Nanobody Design Against a Lentzea DUF3558 Protein

Our target is a DUF3558 domain-containing protein from Lentzea, and the sequence may cover just one domain of it. The site is a patch of beta strands and their neighbouring loops, with a mix of nonpolar and charged side chains.

Target sequence: MRITLLAAAFLLAACTSEPEASPQAPAPQTTVEQPPGKGPNCANANSSVVGKALGLRLQGQQETVDKTVTTCTYVGSGMPVEVRFTTNATAASFAKGKPEKAKAIEGFHDEAYEATAGGAETAQHTVAARKGKTQIEVMSPAGVEPSKKLISDLFGRI

Starting nanobody: QVQLQESGGGLVQAGDSLRLSCTTSGSTSRIYVVGWFRQAPGEEREFGASITNFGFIDYADSVKGRFTISRDNAKNTVYLQMNSLKAEDTAVYYCAAYVRLSPGGMGYTRYWGQGTQVTVSS

Computed backbone of the complex, before any changes:
Amino acid sequence: MRITLLAAAFLLAACTSEPEASPQAPAPQTTVEQPPGKGPNCANANSSVVGKALGLRLQGQQETVDKTVTTCTYVGSGMPVEVRFTTNATAASFAKGKPEKAKAIEGFHDEAYEATAGGAETAQHTVAARKGKTQIEVMSPAGVEPSKKLISDLFGRI
Amino acid sequence: QVQLQESGGGLVQAGDSLRLSCTTSGSTSRIYVVGWFRQAPGEEREFGASITNFGFIDYADSVKGRFTISRDNAKNTVYLQMNSLKAEDTAVYYCAAYVRLSPGGMGYTRYWGQGTQVTVSS
Repeated sequence: MRITLLAAAFLLAACTSEPEASPQAPAPQTTVEQPPGKGPNCANANSSVVGKALGLRLQGQQETVDKTVTTCTYVGSGMPVEVRFTTNATAASFAKGKPEKAKAIEGFHDEAYEATAGGAETAQHTVAARKGKTQIEVMSPAGVEPSKKLISDLFGRI
Repeated sequence: QVQLQESGGGLVQAGDSLRLSCTTSGSTSRIYVVGWFRQAPGEEREFGASITNFGFIDYADSVKGRFTISRDNAKNTVYLQMNSLKAEDTAVYYCAAYVRLSPGGMGYTRYWGQGTQVTVSS
């Protein structure tokens, strides 16, 4: 198939004389639209915002939308990081999506859990919370507390 | 299940170039990141470079500008072109593949290759 030479130097028309319009790194998947609108999209969870909250140096923000689910994918030092928004979430759908070994997080939004997967060197932590009809999930090597802070911030942005 | 096989390692002189290959096999359809790591004797495994299934590339600062990662999907192979090699680049180089736990789902399992030795003499 094709070899994508995606030197981080690719990226589009993100070069500007006043580039502080946005803290995000250039990305080849950047859509051409306007500034981020409200709601669950990866522009509101760009790699700079997410990286700062998690204490990780992240690059990219690949957005994948499937109906009511928006998934944002980032990479930091080879480790994937993901943030996922789900609209029309319910207590039933949240419970159904919970991993078997999830541990409830009490008193955090309407309901929340954490789960850990992988070995010691590759541990990935998922923290998920629902507030009303919106569910936010964060998967990263960061701990539970940075992920909870990020989730609360993201609920405020959308 | 995914298997990875690195190749292309060897002994070279400082300033030389070398290309490593990582061929993946097995259930490869859910691989979404392939990366190269390296481990010098007595040190921890260190990130070098990675490429995603949508073509996004990341490099460690120590190799940026000298190493280039690329992918040939028809061959299920990811390459690491290493130029201007230095003695400090001497290490076992490992390929890693990140495989999604389910289609469209979050989370991954990481698989490692056996490693290939790169030795750079002065």

Every structure and every effect on binding here comes from computation, not experiment. Residues are numbered sequentially along each chain, not by an antibody scheme. Each step mutates the incumbent, the best design so far, and is compared with it. Mutations are always in the nanobody, and the partners they contact belong to the target.

1. Judged against the incumbent, Ser50Lys confers diminished predicted binding. This CDR2 serine only grazes Val75 and Gly78. Lysine reaches Gly76 and Ser77 and hydrogen-bonds to the backbone of Gly76 and Gly78, but the pose shifts and the nanobody's Phe47 loses Gly78. The long side chain may cost more in fit than its bonds repay.

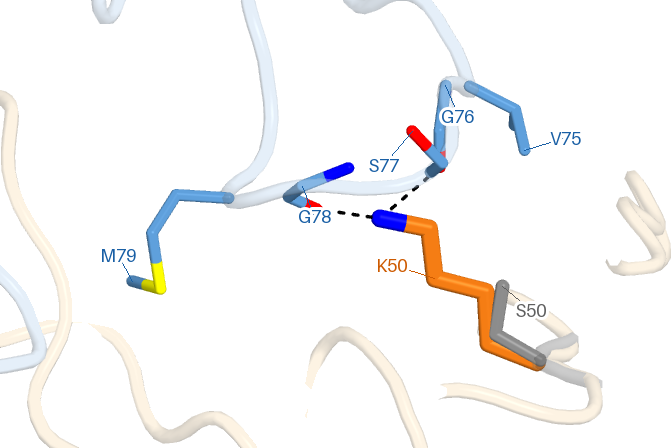
Ser50Lys near target Val75 to Met79, with the old binder laid onto the new pose; the old side chain is gray, the new one orange and the target blue. Each close-up shows one of several predicted models, with close polar atoms joined by dashes; some don't hold up in repeat predictions, and the text doesn't count them.

2. The predicted change in binding for Met106Tyr is a large decrease. In CDR3, methionine lies against Glu82, Arg84, Glu137 and Met139. With tyrosine, no reliable binding pose emerges. Perhaps this spot cannot accommodate a long, rigid side chain with a polar tip.

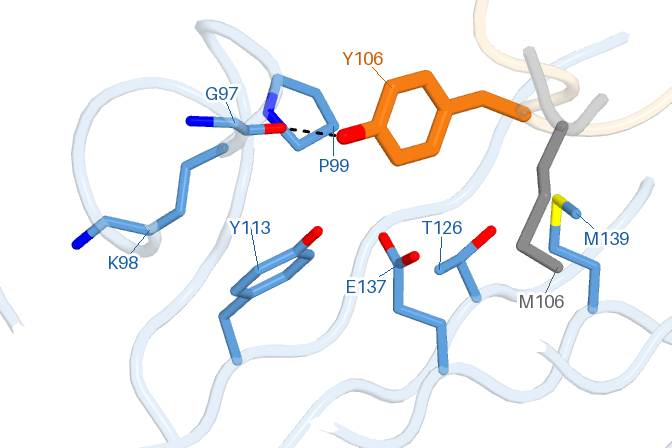
Met106Tyr, with target residues including Tyr113, Thr126, Glu137 and Met139.

3. Should Met106Ala be adopted, we expect the target to be held far more weakly. Again the model cannot settle on a pose. Alanine is presumably too short to cover the surface that methionine spans from Glu82 to Met139, so we keep methionine.

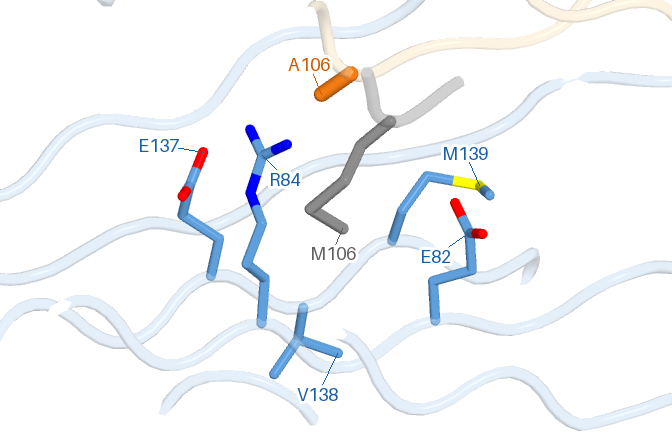
Met106Ala laid onto the earlier pose, beside target Glu82, Arg84, Glu137 and Met139.

4. Here is the computed call for Phe56Leu + Tyr108Lys: binding is down. In a shifted pose, CDR2 position 56 trades Pro28 and Gly60 for Gln61, Gln62 and Val75. In CDR3, tyrosine had covered Pro80, Gln124 and Met139. Lysine keeps Met139 and forms a salt bridge with Glu82, but sits near the positive Arg84. Repulsion and lost ring contact are plausible costs, though we cannot separate the two mutations.

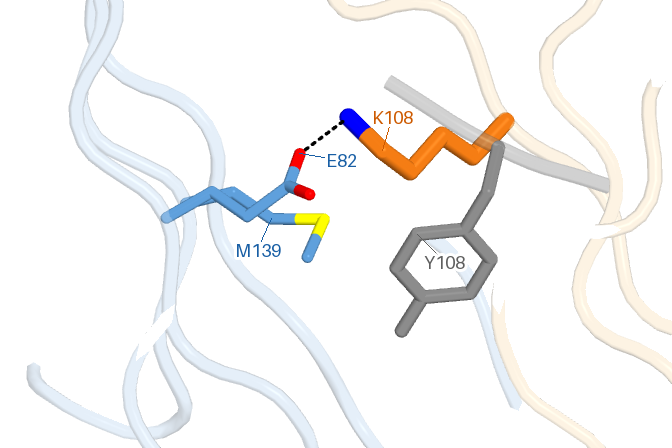
Tyr108Lys by target Glu82 and Met139, with the old binder laid onto the new pose.

5. The modelled consequence of Arg100Pro + Tyr108His is weakened binding. Proline gives up the CDR3 arginine's salt bridge to Glu82 and finds no lasting partner. Histidine, smaller and more polar than tyrosine, retains only Pro80. Either loss could account for the result.

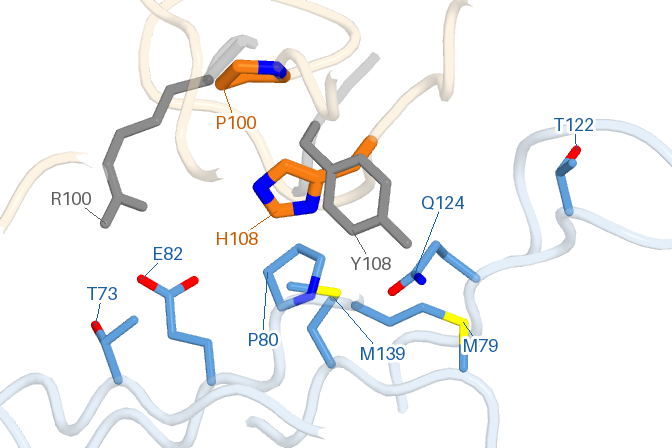
Arg100Pro and Tyr108His, with target residues including Pro80, Glu82, Gln124 and Met139.

6. Compared with the incumbent, Phe54Thr + Tyr98Leu lowers predicted binding. In CDR2, a hydrogen bond from threonine replaces the ring's contact with Gln62. In CDR3, leucine still meets Met79 and Pro80, as tyrosine did. The partners survive, but the pose moves, and two smaller side chains may bury less surface than two rings.

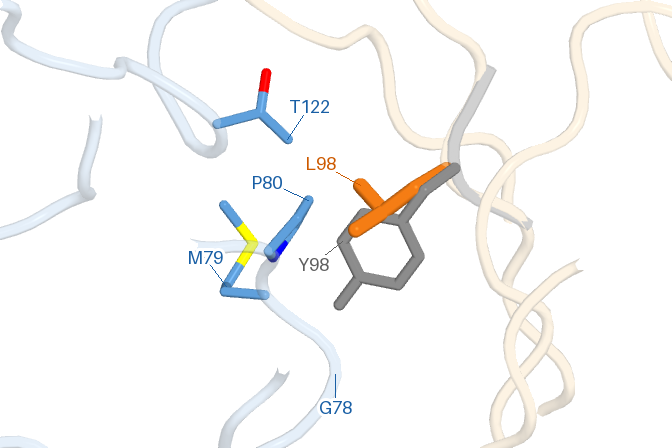
Tyr98Leu near target Met79 and Pro80, with the old binder laid onto the new pose.

7. For Tyr108Asp, the computed change in binding is a steep decrease. No trustworthy pose remains. We have replaced a broad ring over Pro80, Gln124 and Met139 with a short, charged group, probably a poor match for a largely nonpolar patch with the acidic Glu82 nearby.

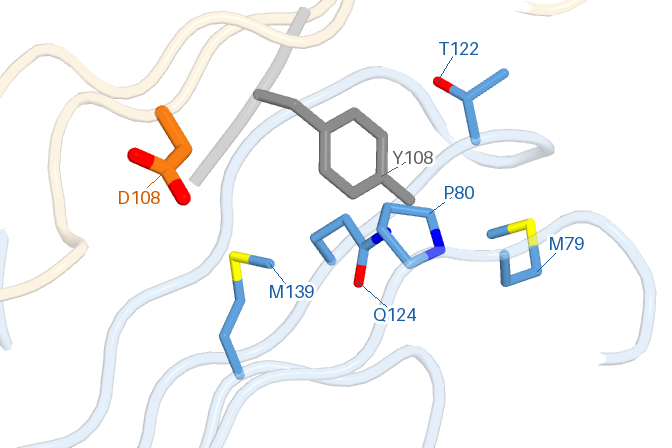
Tyr108Asp, with target Met79, Pro80, Thr122, Gln124 and Met139.

8. With Phe56Trp, the target is predicted to be held more tightly, and we have a new incumbent. Phenylalanine touched Pro28 and Gly60, while tryptophan keeps only Gly60. That does not explain the gain, which may come from the accompanying shift in pose.

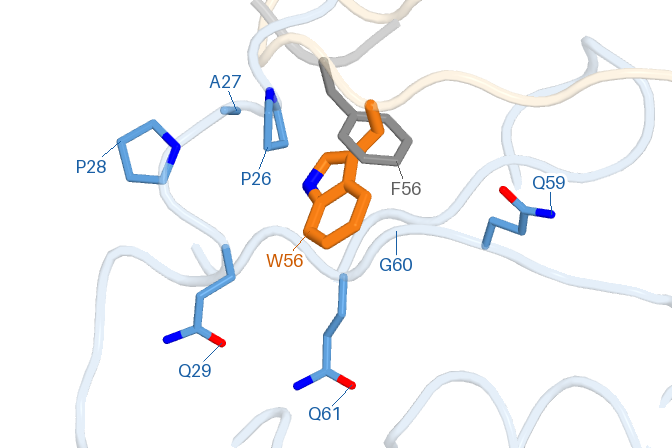
Phe56Trp, with target Pro26 to Gln29 and Gln59 to Gln61.

9. The computed call for Tyr108Ser is that binding is sharply down. In the current incumbent, tyrosine rests on Pro80, Glu82 and Met139 and hydrogen-bonds to Glu82. Serine leaves the model without a dependable pose. It is uncharged and still offers a hydroxyl, so the missing ring is the likely problem.

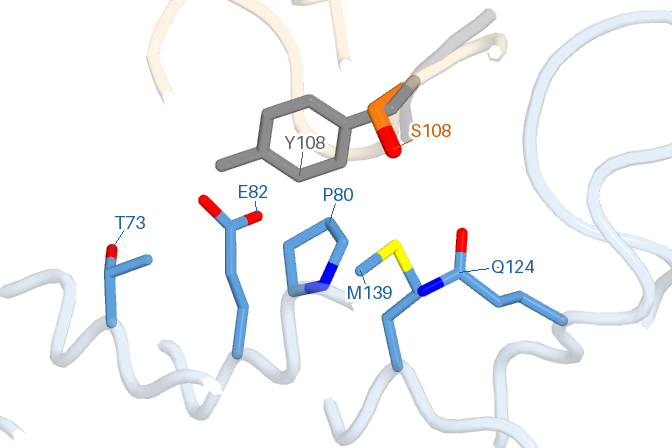
Tyr108Ser laid onto the earlier pose, near target Pro80, Glu82 and Met139.

10. The expected consequence of Trp56Ile is strengthened binding, and we carry it forward. Isoleucine keeps Gly60 and adds Gln59. The pose adjusts, and the nanobody's Asp58 gains a hydrogen bond to the backbone of Ser77. Since both a larger and a smaller residue have improved on phenylalanine, how CDR2 settles may matter more here than size.

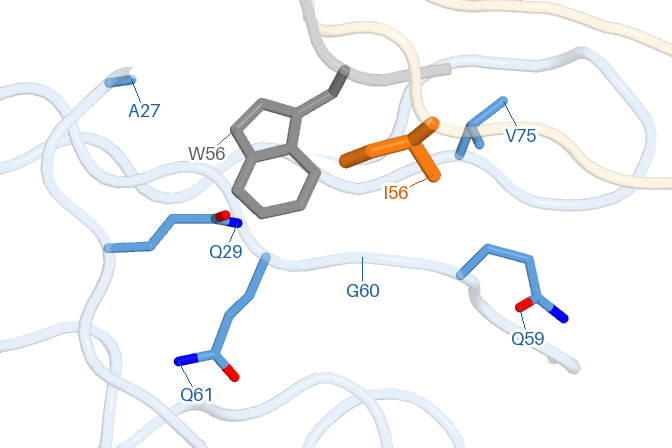
Trp56Ile, with target residues including Gln59, Gly60, Gln61 and Val75.

11. Against this incumbent, Ile57Thr confers diminished predicted binding. Both residues at this CDR2 position merely brush Gln59. Elsewhere, the nanobody's Val33 even gains contact with Pro80, and its Trp112 a hydrogen bond to Glu121. The contacts offer no explanation for the decline.

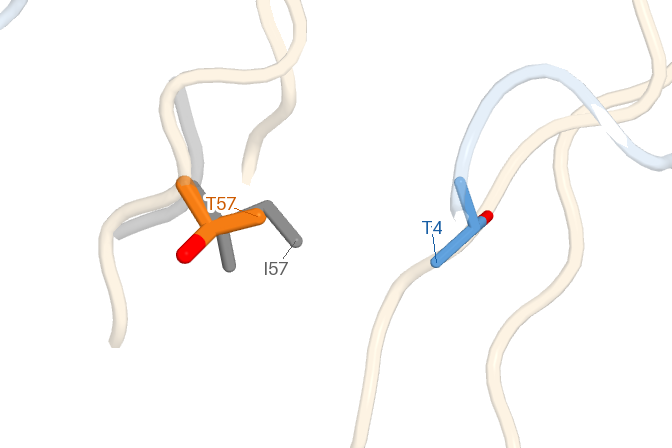
Ile57Thr, with target Thr4.

12. The predicted change in binding for Gly104Tyr is essentially none. This CDR3 position hydrogen-bonds to Arg84 through its backbone, which tyrosine does just as glycine did. The added ring finds no partner, and the incumbent stays.

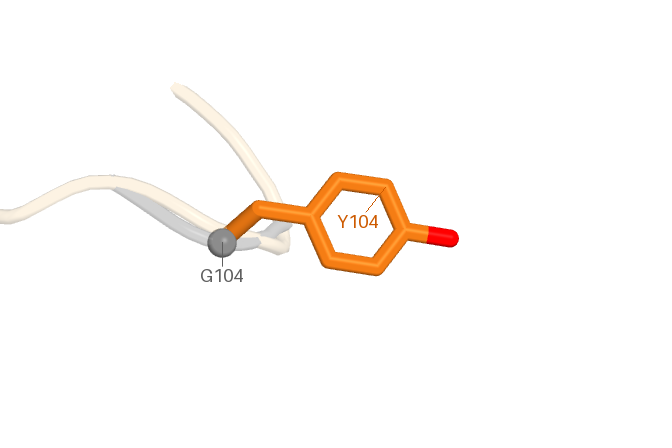
Gly104Tyr, with no target residue close enough to be drawn.

13. Should we adopt Asp58Glu + Tyr108Phe, the target is expected to be held more tightly, so both go into the incumbent. In CDR2, glutamate gives up aspartate's salt bridge to Arg57 but keeps Gln59 and the backbone bond to Ser77. One carbon longer, it also reaches Val75 and Gly76 and hydrogen-bonds to the backbone of Gly78. Phenylalanine retains Pro80, Glu82 and Met139 without tyrosine's hydrogen bond. Meanwhile, the nanobody's Gly107 backbone bonds to Glu82 and its Arg100 to Thr73, while Ile56 loses Gln59. The hydroxyl at 108 looks dispensable, but the credit belongs to the pair.

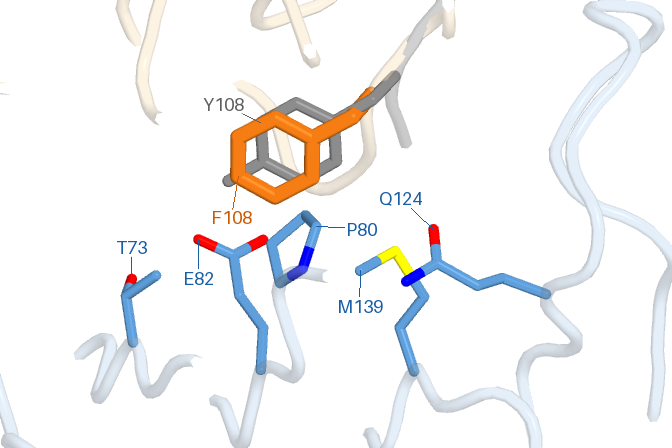
Tyr108Phe, with target Thr73, Pro80, Glu82, Gln124 and Met139.

14. Here is the modelled call for Tyr32Phe + Gly105Ile: binding is about flat. The CDR1 ring sits against Thr73 and Pro80 with or without its hydroxyl, and CDR3 position 105 only skims Arg84 either way. The nanobody's Gly107 loses its bond to Glu82, with little apparent net effect. We keep neither mutation.

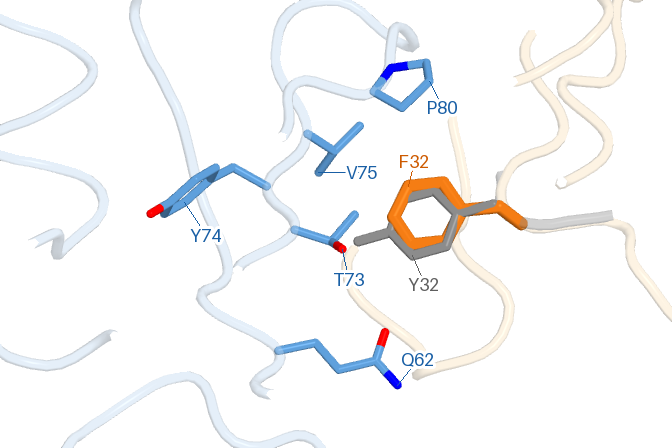
Tyr32Phe, with target residues including Thr73, Val75 and Pro80.

15. The predicted consequence of Thr52Ala + Arg110Lys is weakened binding. In CDR2, alanine hardly reaches Val75, which threonine contacted well. In CDR3, lysine settles against Thr122, where arginine made only glancing contact with it and Glu121. The pose shifts, and the nanobody's Arg100 loses its bond to Thr73. Reduced cover of Val75 is a plausible cause, though it is not tested alone.

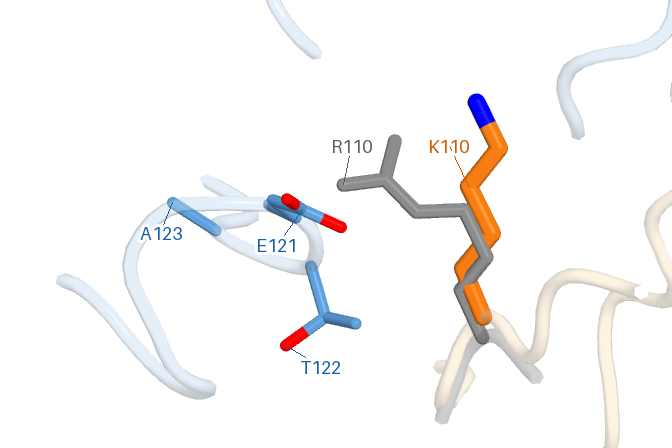
Arg110Lys, with target Glu121, Thr122 and Ala123.

16. Judged against the incumbent, Met106Phe + Arg110Gly leaves predicted binding about the same. Phenylalanine keeps methionine's partners, Glu82, Arg84, Glu137, Val138 and Met139, and adds Val83. Glycine, like arginine, scarcely meets Thr122. Small gains elsewhere accompany Glu58's loss of its Val75 contact and Gly78 bond. A ring can therefore fit at 106, hinting that tyrosine's hydroxyl was the trouble in step 2, although the surrounding design differs. The incumbent stays.

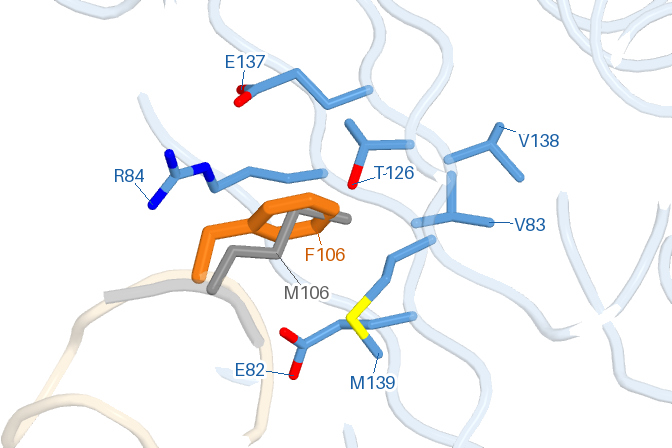
Met106Phe, with target residues including Glu82, Arg84, Glu137 and Met139.

The best design overall carries Phe56Ile + Asp58Glu + Tyr108Phe. Its predicted binding is far better than that of the starting nanobody, and its interface is modelled with confidence.

Final nanobody: QVQLQESGGGLVQAGDSLRLSCTTSGSTSRIYVVGWFRQAPGEEREFGASITNFGIIEYADSVKGRFTISRDNAKNTVYLQMNSLKAEDTAVYYCAAYVRLSPGGMGFTRYWGQGTQVTVSS

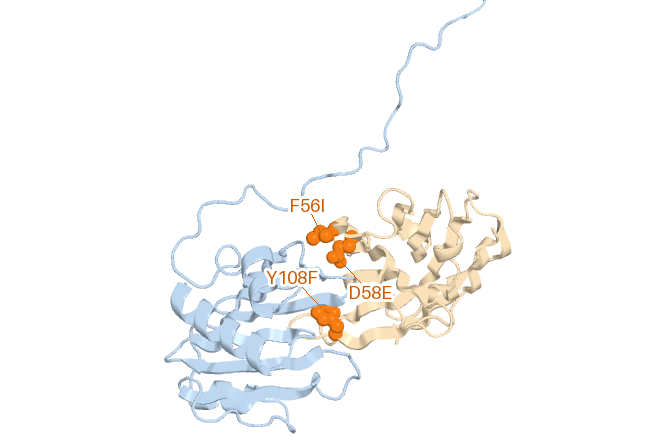
The final complex, with the target pale blue, the binder pale orange and the side chains that differ from the start as orange spheres.

So what does this target want? Above all, the predictions favor two substantial hydrophobic side chains in CDR3, both reaching the target's Glu82 and Met139: methionine, or possibly phenylalanine, at 106, and phenylalanine or tyrosine at 108. Around them, they favor keeping the nanobody's rings at 32 and 98 against the target's Pro80, and Arg100 paired with the target's Glu82.

In CDR2, the favored set is Thr52 on the target's Val75, Phe54 on its Gln62, isoleucine at 56 and 57, and Glu58 bonding to the backbone of its Ser77 and Gly78. Several of these preferences rest on paired mutations. The framework contributes too, with Phe47 against that same loop and Asp61 forming a salt bridge to the target's Arg57. Positions 104, 105 and 110 appear more forgiving.

The predictions argue against alanine or tyrosine at 106, small or charged residues at 108, and lysine at 50. On this surface, a new hydrogen bond or salt bridge is no guarantee of better predicted binding, especially when it comes at the expense of an existing close fit.